GrpE from Archaea posed the problem of covering a helical surface rich in leucine and isoleucine while also accommodating the arginine, lysine and glutamate side chains around it. Nonpolar groups gain from being buried, whereas charged ones need water or a suitable partner.

The target sequence was: MADELSEKSVEGTEEDGESAPAEGTTEGVPVDEVAKLRQELEDVKRIADERLEQLLRCRAELDNVIKRNSREREELARFASEAIIKKLLVFLDSLEQAAKHDEGAKALYDQLLDIMRSEGLEPIDAVGKKFDPFVHEAMMQVESQEAEDGIVVQEFQKGYTLHSRVIRTSKVAVAKHG

The starting design, a 72-residue minibinder, was: SSSERKSHLLHIAFNFFNQLIELNDEVIRRARDAYDDYDDDDYYDYYYKLGNMLTRFMIVLVRFIIKILYSS

A model of the two together, with the target as the first chain:
Amino acid sequence: MADELSEKSVEGTEEDGESAPAEGTTEGVPVDEVAKLRQELEDVKRIADERLEQLLRCRAELDNVIKRNSREREELARFASEAIIKKLLVFLDSLEQAAKHDEGAKALYDQLLDIMRSEGLEPIDAVGKKFDPFVHEAMMQVESQEAEDGIVVQEFQKGYTLHSRVIRTSKVAVAKHG
Amino acid sequence: SSSERKSHLLHIAFNFFNQLIELNDEVIRRARDAYDDYDDDDYYDYYYKLGNMLTRFMIVLVRFIIKILYSS
């Protein structure tokens, strides 16, 4: 699994090279701490570069297998397995939680969601909508004088559709008149 | 606390990166199995689309990791 072609390809991953002079040593940080931070950064960069090379190799293998075995490109292709898609949704759930507290995680979440939407995956709108057992799963009822009976008042887990087919229902709380 | 938040994000990103590699390997295996069954041409299209989505995820995630590593 060693990937020796590595160090030159790193050049292509630093598209933000314009900011390199700004990392100068003018911030008043002690020289010892600068040296330790530089070493830690170099170690993490090496790990990231190794993972990037693994990613590129996996993509190349996938492209070769798929292209070699298909001459017919039918229209809408469906995802091969709901199980794999559901694993991706679990990660999106975790990232959505991080996005509530971090702008960087929010930006990543939005980018990944945009990719999934381009492939036909859409989040299910739940809060404020009338409960619909086709797309929602009621986990509890909440007494409310403010919401009409049967309105979704809280979302515990986001549901998704793929090409209008429900892959996972939204887990919600529904208003009950009191 | 900024350093702790950065470390936490990297941990999340690397864990997801490893999961994407495993899922990508699973897609490759399933595509190869479908190749051996000439009656399953529809499965090629499904695996191809899923593989492209996983690859796009990996690219975005790698750029995110690099951005965190080189943030000042």

All structures and outcomes here came from computational prediction, and real binding may differ. Every substitution was made in the binder, and each round was compared with the reference, the best design up to that point.

Round 1 made p.Tyr46Ile/p.Lys49Arg/p.Met58Arg in the second helix. Tyr46 had rested on the target's Ala77 and Arg78, Lys49 had grazed its Glu119, and Met58 had met its Leu55. The modelled interaction got much stronger, and this design became the reference. In a shifted pose, Ile46 kept target Ala77, Arg49 formed a salt bridge with target Glu119, and Arg58 had no lasting partner. Binder Tyr43 also reached target Arg73, although binder Asp42 came near the like-charged target Glu74. The salt bridge plausibly helped, but no substitution could be credited alone.

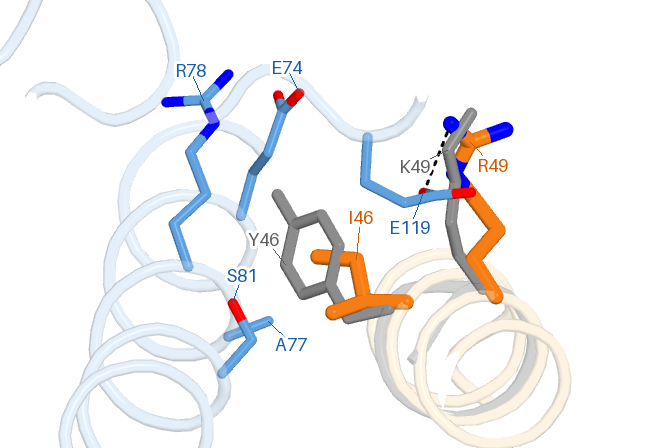
The p.Tyr46Ile/p.Lys49Arg substitutions near target Ala77, Arg78 and Glu119, with the old binder laid onto the new pose (old side chains gray, new ones orange, target residues blue). In every panel, a dashed line is a polar contact in that particular model; the discussion ignores those that don't recur across predictions.

Round 2 introduced p.Met53Glu, where the methionine had lain against the target's Met116 and Glu119. The variant was predicted to bind far worse and could not be placed reliably. A carboxylate probably suited neither the nonpolar methionine nor the neighboring negative charge.

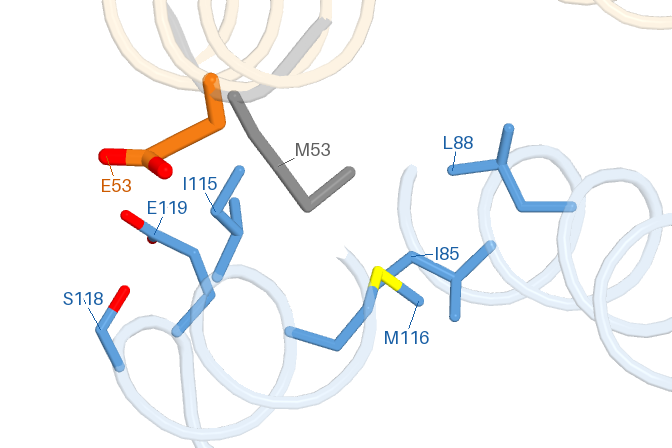
The p.Met53Glu variant laid onto the earlier pose, by target Met116 and Glu119.

Round 3 combined p.Arg5Met/p.Arg56Glu/p.Leu61Ala. Arg5 and Leu61 had only brushed the target's Asp102 and Leu108, respectively, while Arg56 had lain on its Ile115, hydrogen-bonded to Ser118 and paired with Glu119. The set was computed to be highly unfavorable, leaving no dependable pose. Charge reversal beside target Glu119 was a likely cause, though it was not isolated.

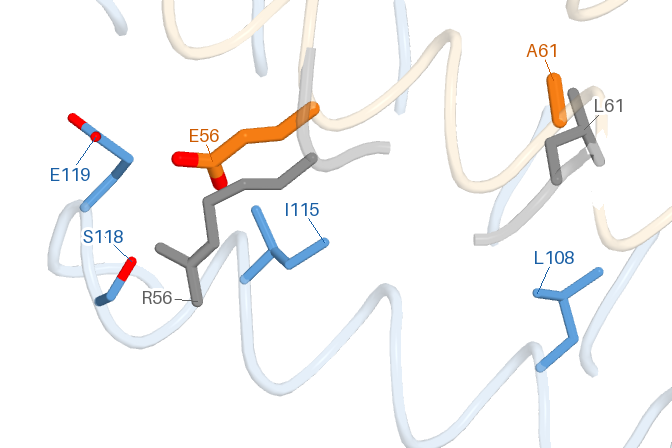
The p.Arg56Glu/p.Leu61Ala substitutions with target Leu108, Ile115, Ser118 and Glu119.

In round 4, p.Leu9Tyr replaced a first-helix leucine that touched Asp102 in a target loop. This was predicted to be very harmful, and the binder's position became uncertain. The larger, rigid ring may not have fitted against the loop.

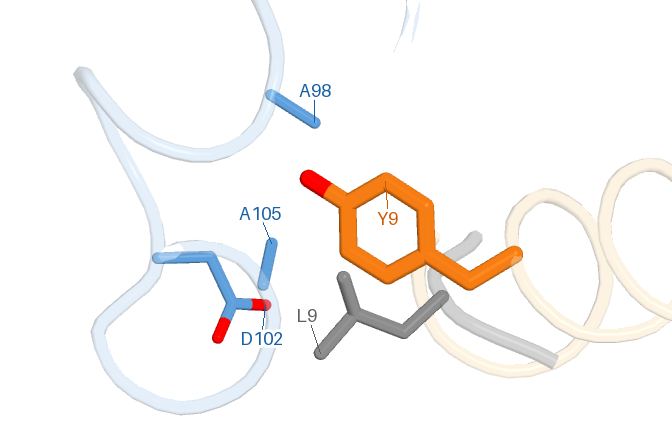
The p.Leu9Tyr substitution near target Ala98, Asp102 and Ala105.

Round 5 tested p.Phe16Asn, removing a ring that sat on the target's Leu88 and Phe91. Predicted binding fell sharply, with no trustworthy arrangement of the chains. A small polar amide was presumably poor cover for this hydrophobic patch.

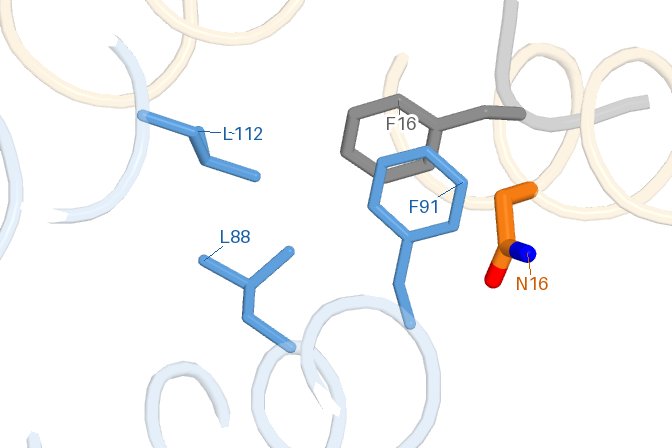
The p.Phe16Asn substitution with target Leu88, Phe91 and Leu112.

Round 6 moved to the binder's loop with p.Asp40Asn, where the aspartate had formed a salt bridge with target Arg73. The substitution was predicted to be harmless but brought no gain, so the reference stayed. Asn40 only skimmed the arginine, suggesting that this ion pair contributed little, perhaps because water competed for both charges.

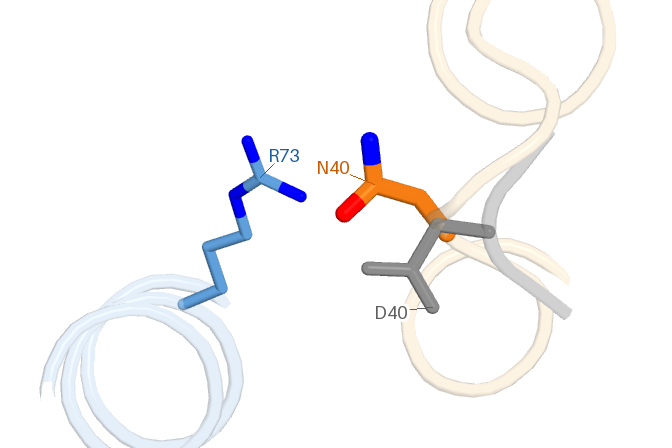
The p.Asp40Asn substitution beside target Arg73.

Round 7 brought together p.Tyr38Ile/p.Asp40Gly/p.Tyr47Lys. Tyr38 and Asp40 had both engaged target Arg73, and Tyr47 had covered target Ala80. The modelled interaction got weaker. Ile38 touched the target's Arg73 and Leu76, but Gly40 and Lys47 held no consistent contacts. Given round 6, the missing salt bridge seemed a less likely cause than the lost rings or a more flexible loop.

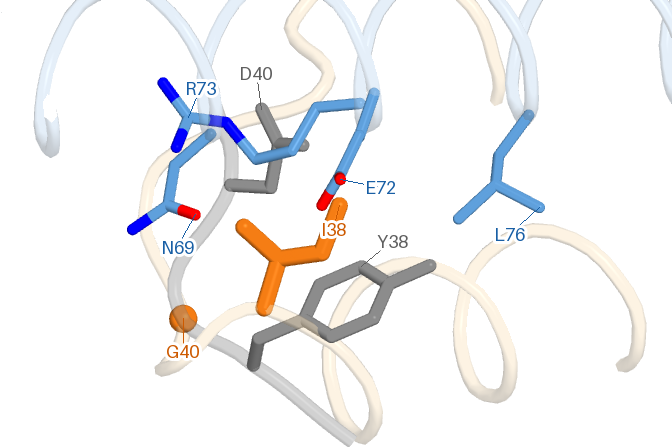
The p.Tyr38Ile/p.Asp40Gly substitutions near target Arg73 and Leu76, with the old binder laid onto the new pose.

Round 8 applied p.Phe64Leu to a second-helix residue lying over the target's Gly104 and Leu108. It was computed to be strongly unfavorable, and no reliable complex emerged. Hydrophobicity alone was apparently insufficient: glycine leaves a shallow opening on a helix, which a flat ring may cover better than a branched chain.

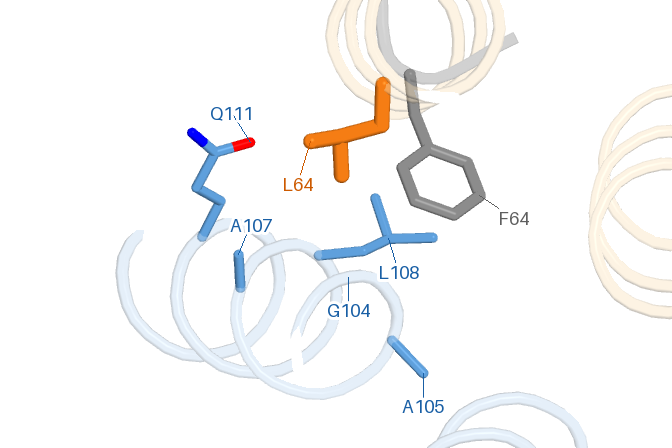
The p.Phe64Leu variant laid onto the earlier pose, by target Gly104 and Leu108.

In round 9, p.Phe64Asp exchanged the same ring over target Gly104 and Leu108 for an acid. The design was predicted to bind much worse, again without a credible pose. Both replacements were consistent with a need for broad nonpolar cover, and aspartate probably added the cost of burying a charge.

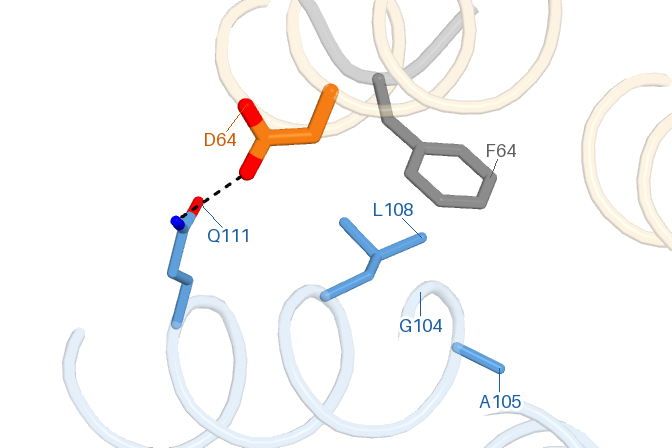
The p.Phe64Asp substitution near target Gly104 and Leu108.

Round 10 made p.Leu9Lys/p.Tyr38Phe/p.Arg49Ala, at residues that had met the target's Asp102, Arg73 and Glu119, respectively. The combination was predicted to be severely harmful and left the docking unresolved. Removing the Arg49 salt bridge or replacing Leu9 could each have been responsible. Offering lysine to the acidic Asp102 did not rescue the set.

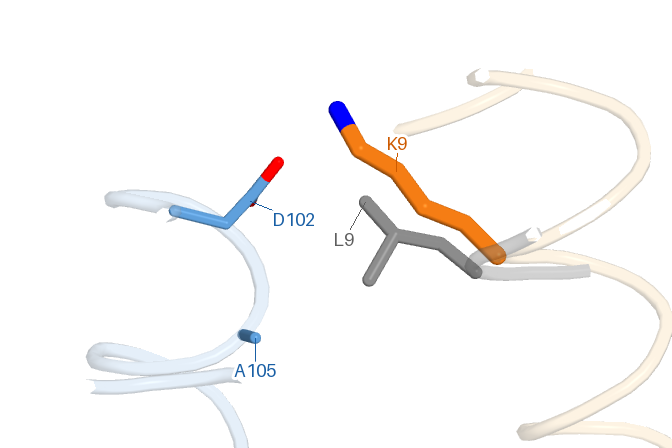
The variant carrying p.Leu9Lys laid onto the earlier pose, by target Asp102 and Ala105.

Round 11 examined p.Gln19Tyr/p.Leu23Arg/p.Leu54Ser. Gln19 had lightly touched target Phe91, Leu23 had rested on target Lys87 and Leu88, and Leu54 had also met Leu88. The modelled interaction became far weaker, with no well-defined placement. Stripping nonpolar cover from Leu88 while bringing a positive charge toward Lys87 offered an explanation, but the effects could not be separated.

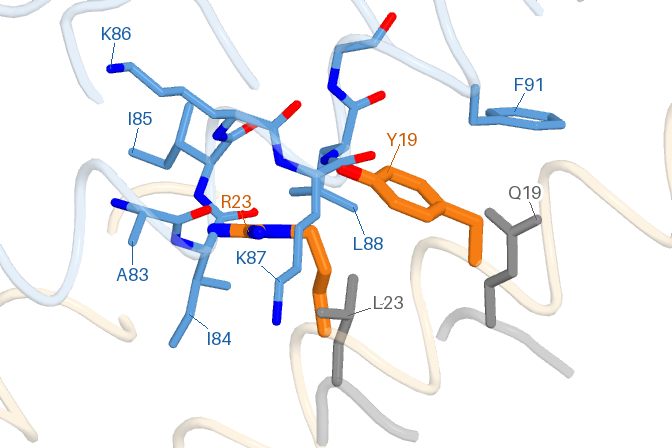
The variant carrying p.Gln19Tyr/p.Leu23Arg laid onto the earlier pose, by target Lys87, Leu88 and Phe91.

Round 12 used p.Tyr43Ala near the start of the second helix, where the tyrosine had spanned the target's Arg73, Leu76 and Ala77. This was predicted to be helpful and gave a new reference. Ala43 made only light contact with target Arg73, Glu74 and Ala77, so the contacts did not explain the gain. Alanine may have stabilized the helix or relieved crowding.

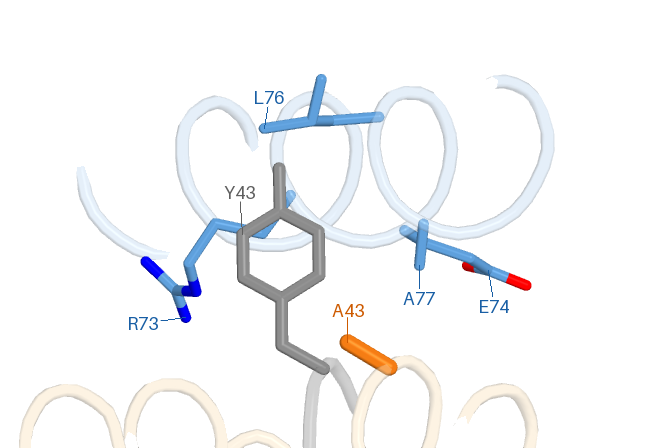
The p.Tyr43Ala substitution with target Arg73, Glu74, Leu76 and Ala77.

In round 13, p.Asp37Ala altered a loop residue with no persistent target partner. Predicted binding was essentially unchanged, and the reference was kept. Ala37 likewise stayed clear of the target, which probably explained the tolerance. Elsewhere, binder Leu50 and Val60 picked up target Ile85 and Ile115, respectively, without evident benefit.

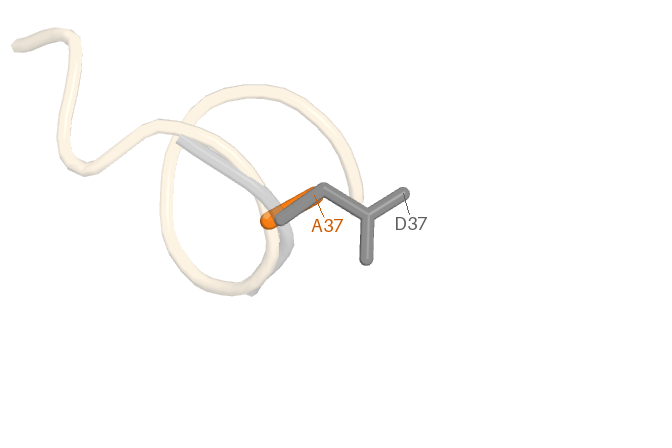
The p.Asp37Ala substitution, with no target residue close enough to draw.

Round 14 tried p.Asp40Ser, at the aspartate paired with target Arg73. The effect was computed to be neutral, and the substitution was not retained. Ser40 grazed target Ser70, while binder Asp37 took over the bridge to Arg73. The acidic loop seemed able to supply alternative partners.

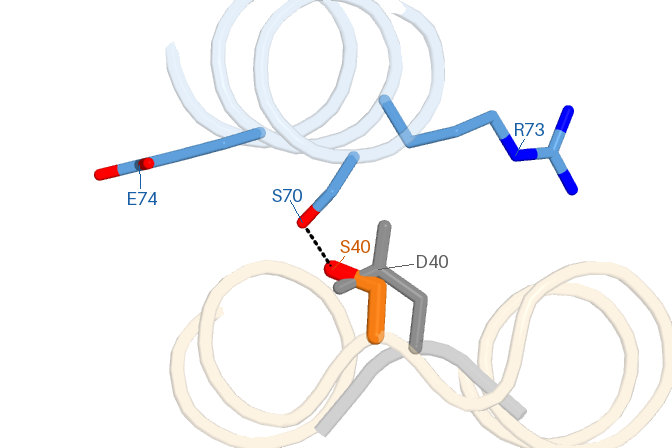
The p.Asp40Ser substitution near target Ser70, Arg73 and Glu74.

Round 15 introduced p.Leu61Phe, where the leucine had made glancing contact with the target's Phe91 and Leu108. The variant was predicted to bind far worse. Phe61 pressed against both and reached target Leu112, but binder Ile12, Phe16 and Asp40 lost contact with target Phe91, Leu88 and Arg73, respectively. The ring may have crowded the first helix, making its own added contacts a poor trade.

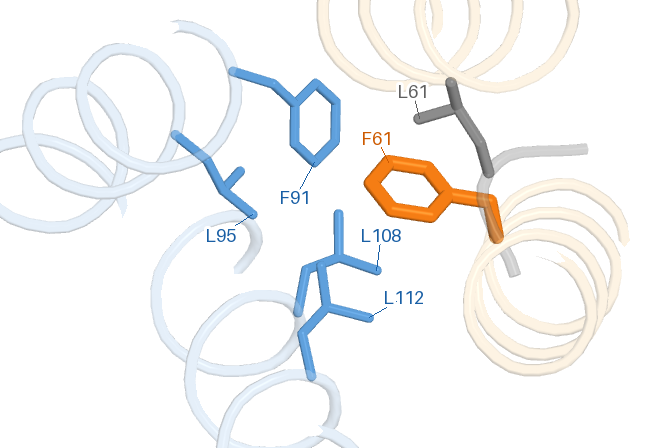
The p.Leu61Phe substitution among target Phe91, Leu95, Leu108 and Leu112.

Round 16 made p.Phe57Met, at a ring set among the target's Leu88, Leu112, Ile115 and Met116. The modelled interaction got stronger, and the variant became the reference. Met57 kept all those partners, while binder Gln19, Leu20 and Leu50 gained target Phe91, Leu88 and Ile85, respectively. The contacts lost in round 15 disappeared here too, so their loss alone could not explain that result. Flexible methionine perhaps filled the pocket while letting neighboring side chains settle.

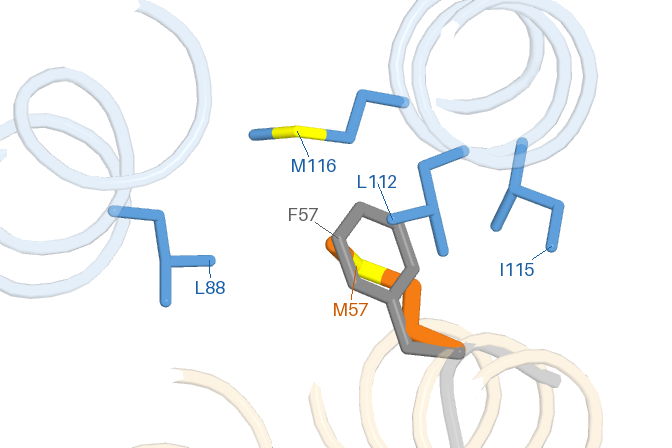
The p.Phe57Met substitution among target Leu88, Leu112, Ile115 and Met116.

Round 17 placed p.Leu54Pro within the second helix, where the leucine by then only brushed target Leu88. It was computed to be very unfavorable. Pro54 had no stable target contact and the pose shifted: the first helix gained contacts with the target's Asp102, Leu95 and Phe91, while binder Asp42 and Ile46 left target Glu74 and Arg78. Proline lacks a backbone amide hydrogen and probably distorted the helix.

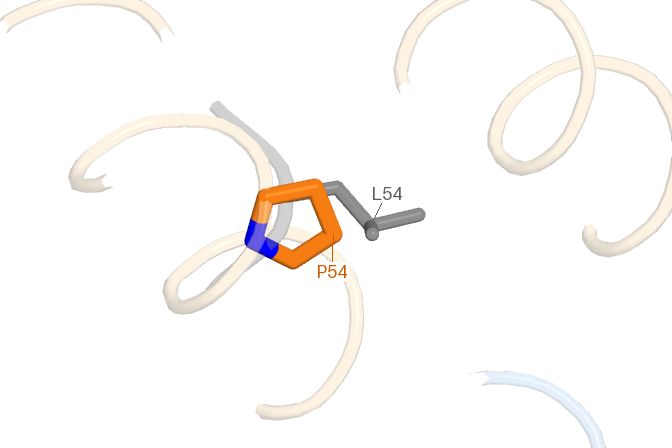
The p.Leu54Pro substitution, with the old binder laid onto the new pose and no target residue near enough to draw.

The best design overall came from round 16 and carried p.Tyr43Ala/p.Tyr46Ile/p.Lys49Arg/p.Phe57Met/p.Met58Arg. It was predicted to bind far better than the start, with a confidently modelled interface.

Its sequence was: SSSERKSHLLHIAFNFFNQLIELNDEVIRRARDAYDDYDDDDAYDIYYRLGNMLTRMRIVLVRFIIKILYSS

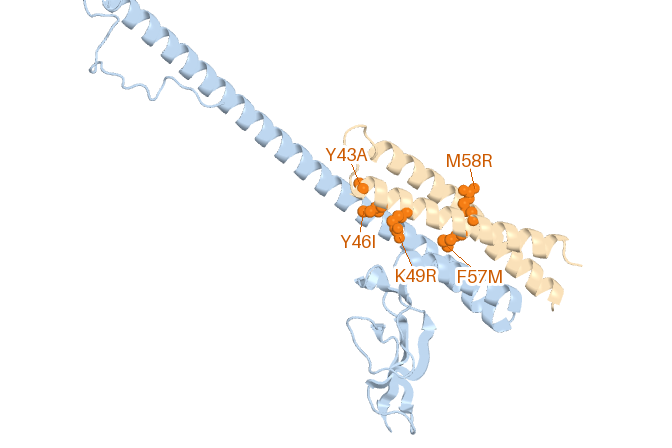
The final complex, with the target pale blue, the binder pale orange and side chains that differ from the start as orange spheres.

The predictions favored a well-fitted nonpolar center over added bulk. That meant binder Phe16 against the target's Phe91 and nearby leucines, Phe64 over its Gly104 and Leu108, and methionines at binder positions 53 and 57 around its Met116. Leucine was preferred to an aromatic ring at binder positions 9 and 61, and alanine to tyrosine at 43. Arginine at binder positions 49 and 56 near target Glu119, with Ile46 and Leu23 providing nonpolar cover, was supported only by combined substitutions. Binder loop positions 37 and 40 tolerated the loss of either charge. The predictions argued against acids facing target Glu119, polar groups on the hydrophobic patch, and proline within the second helix.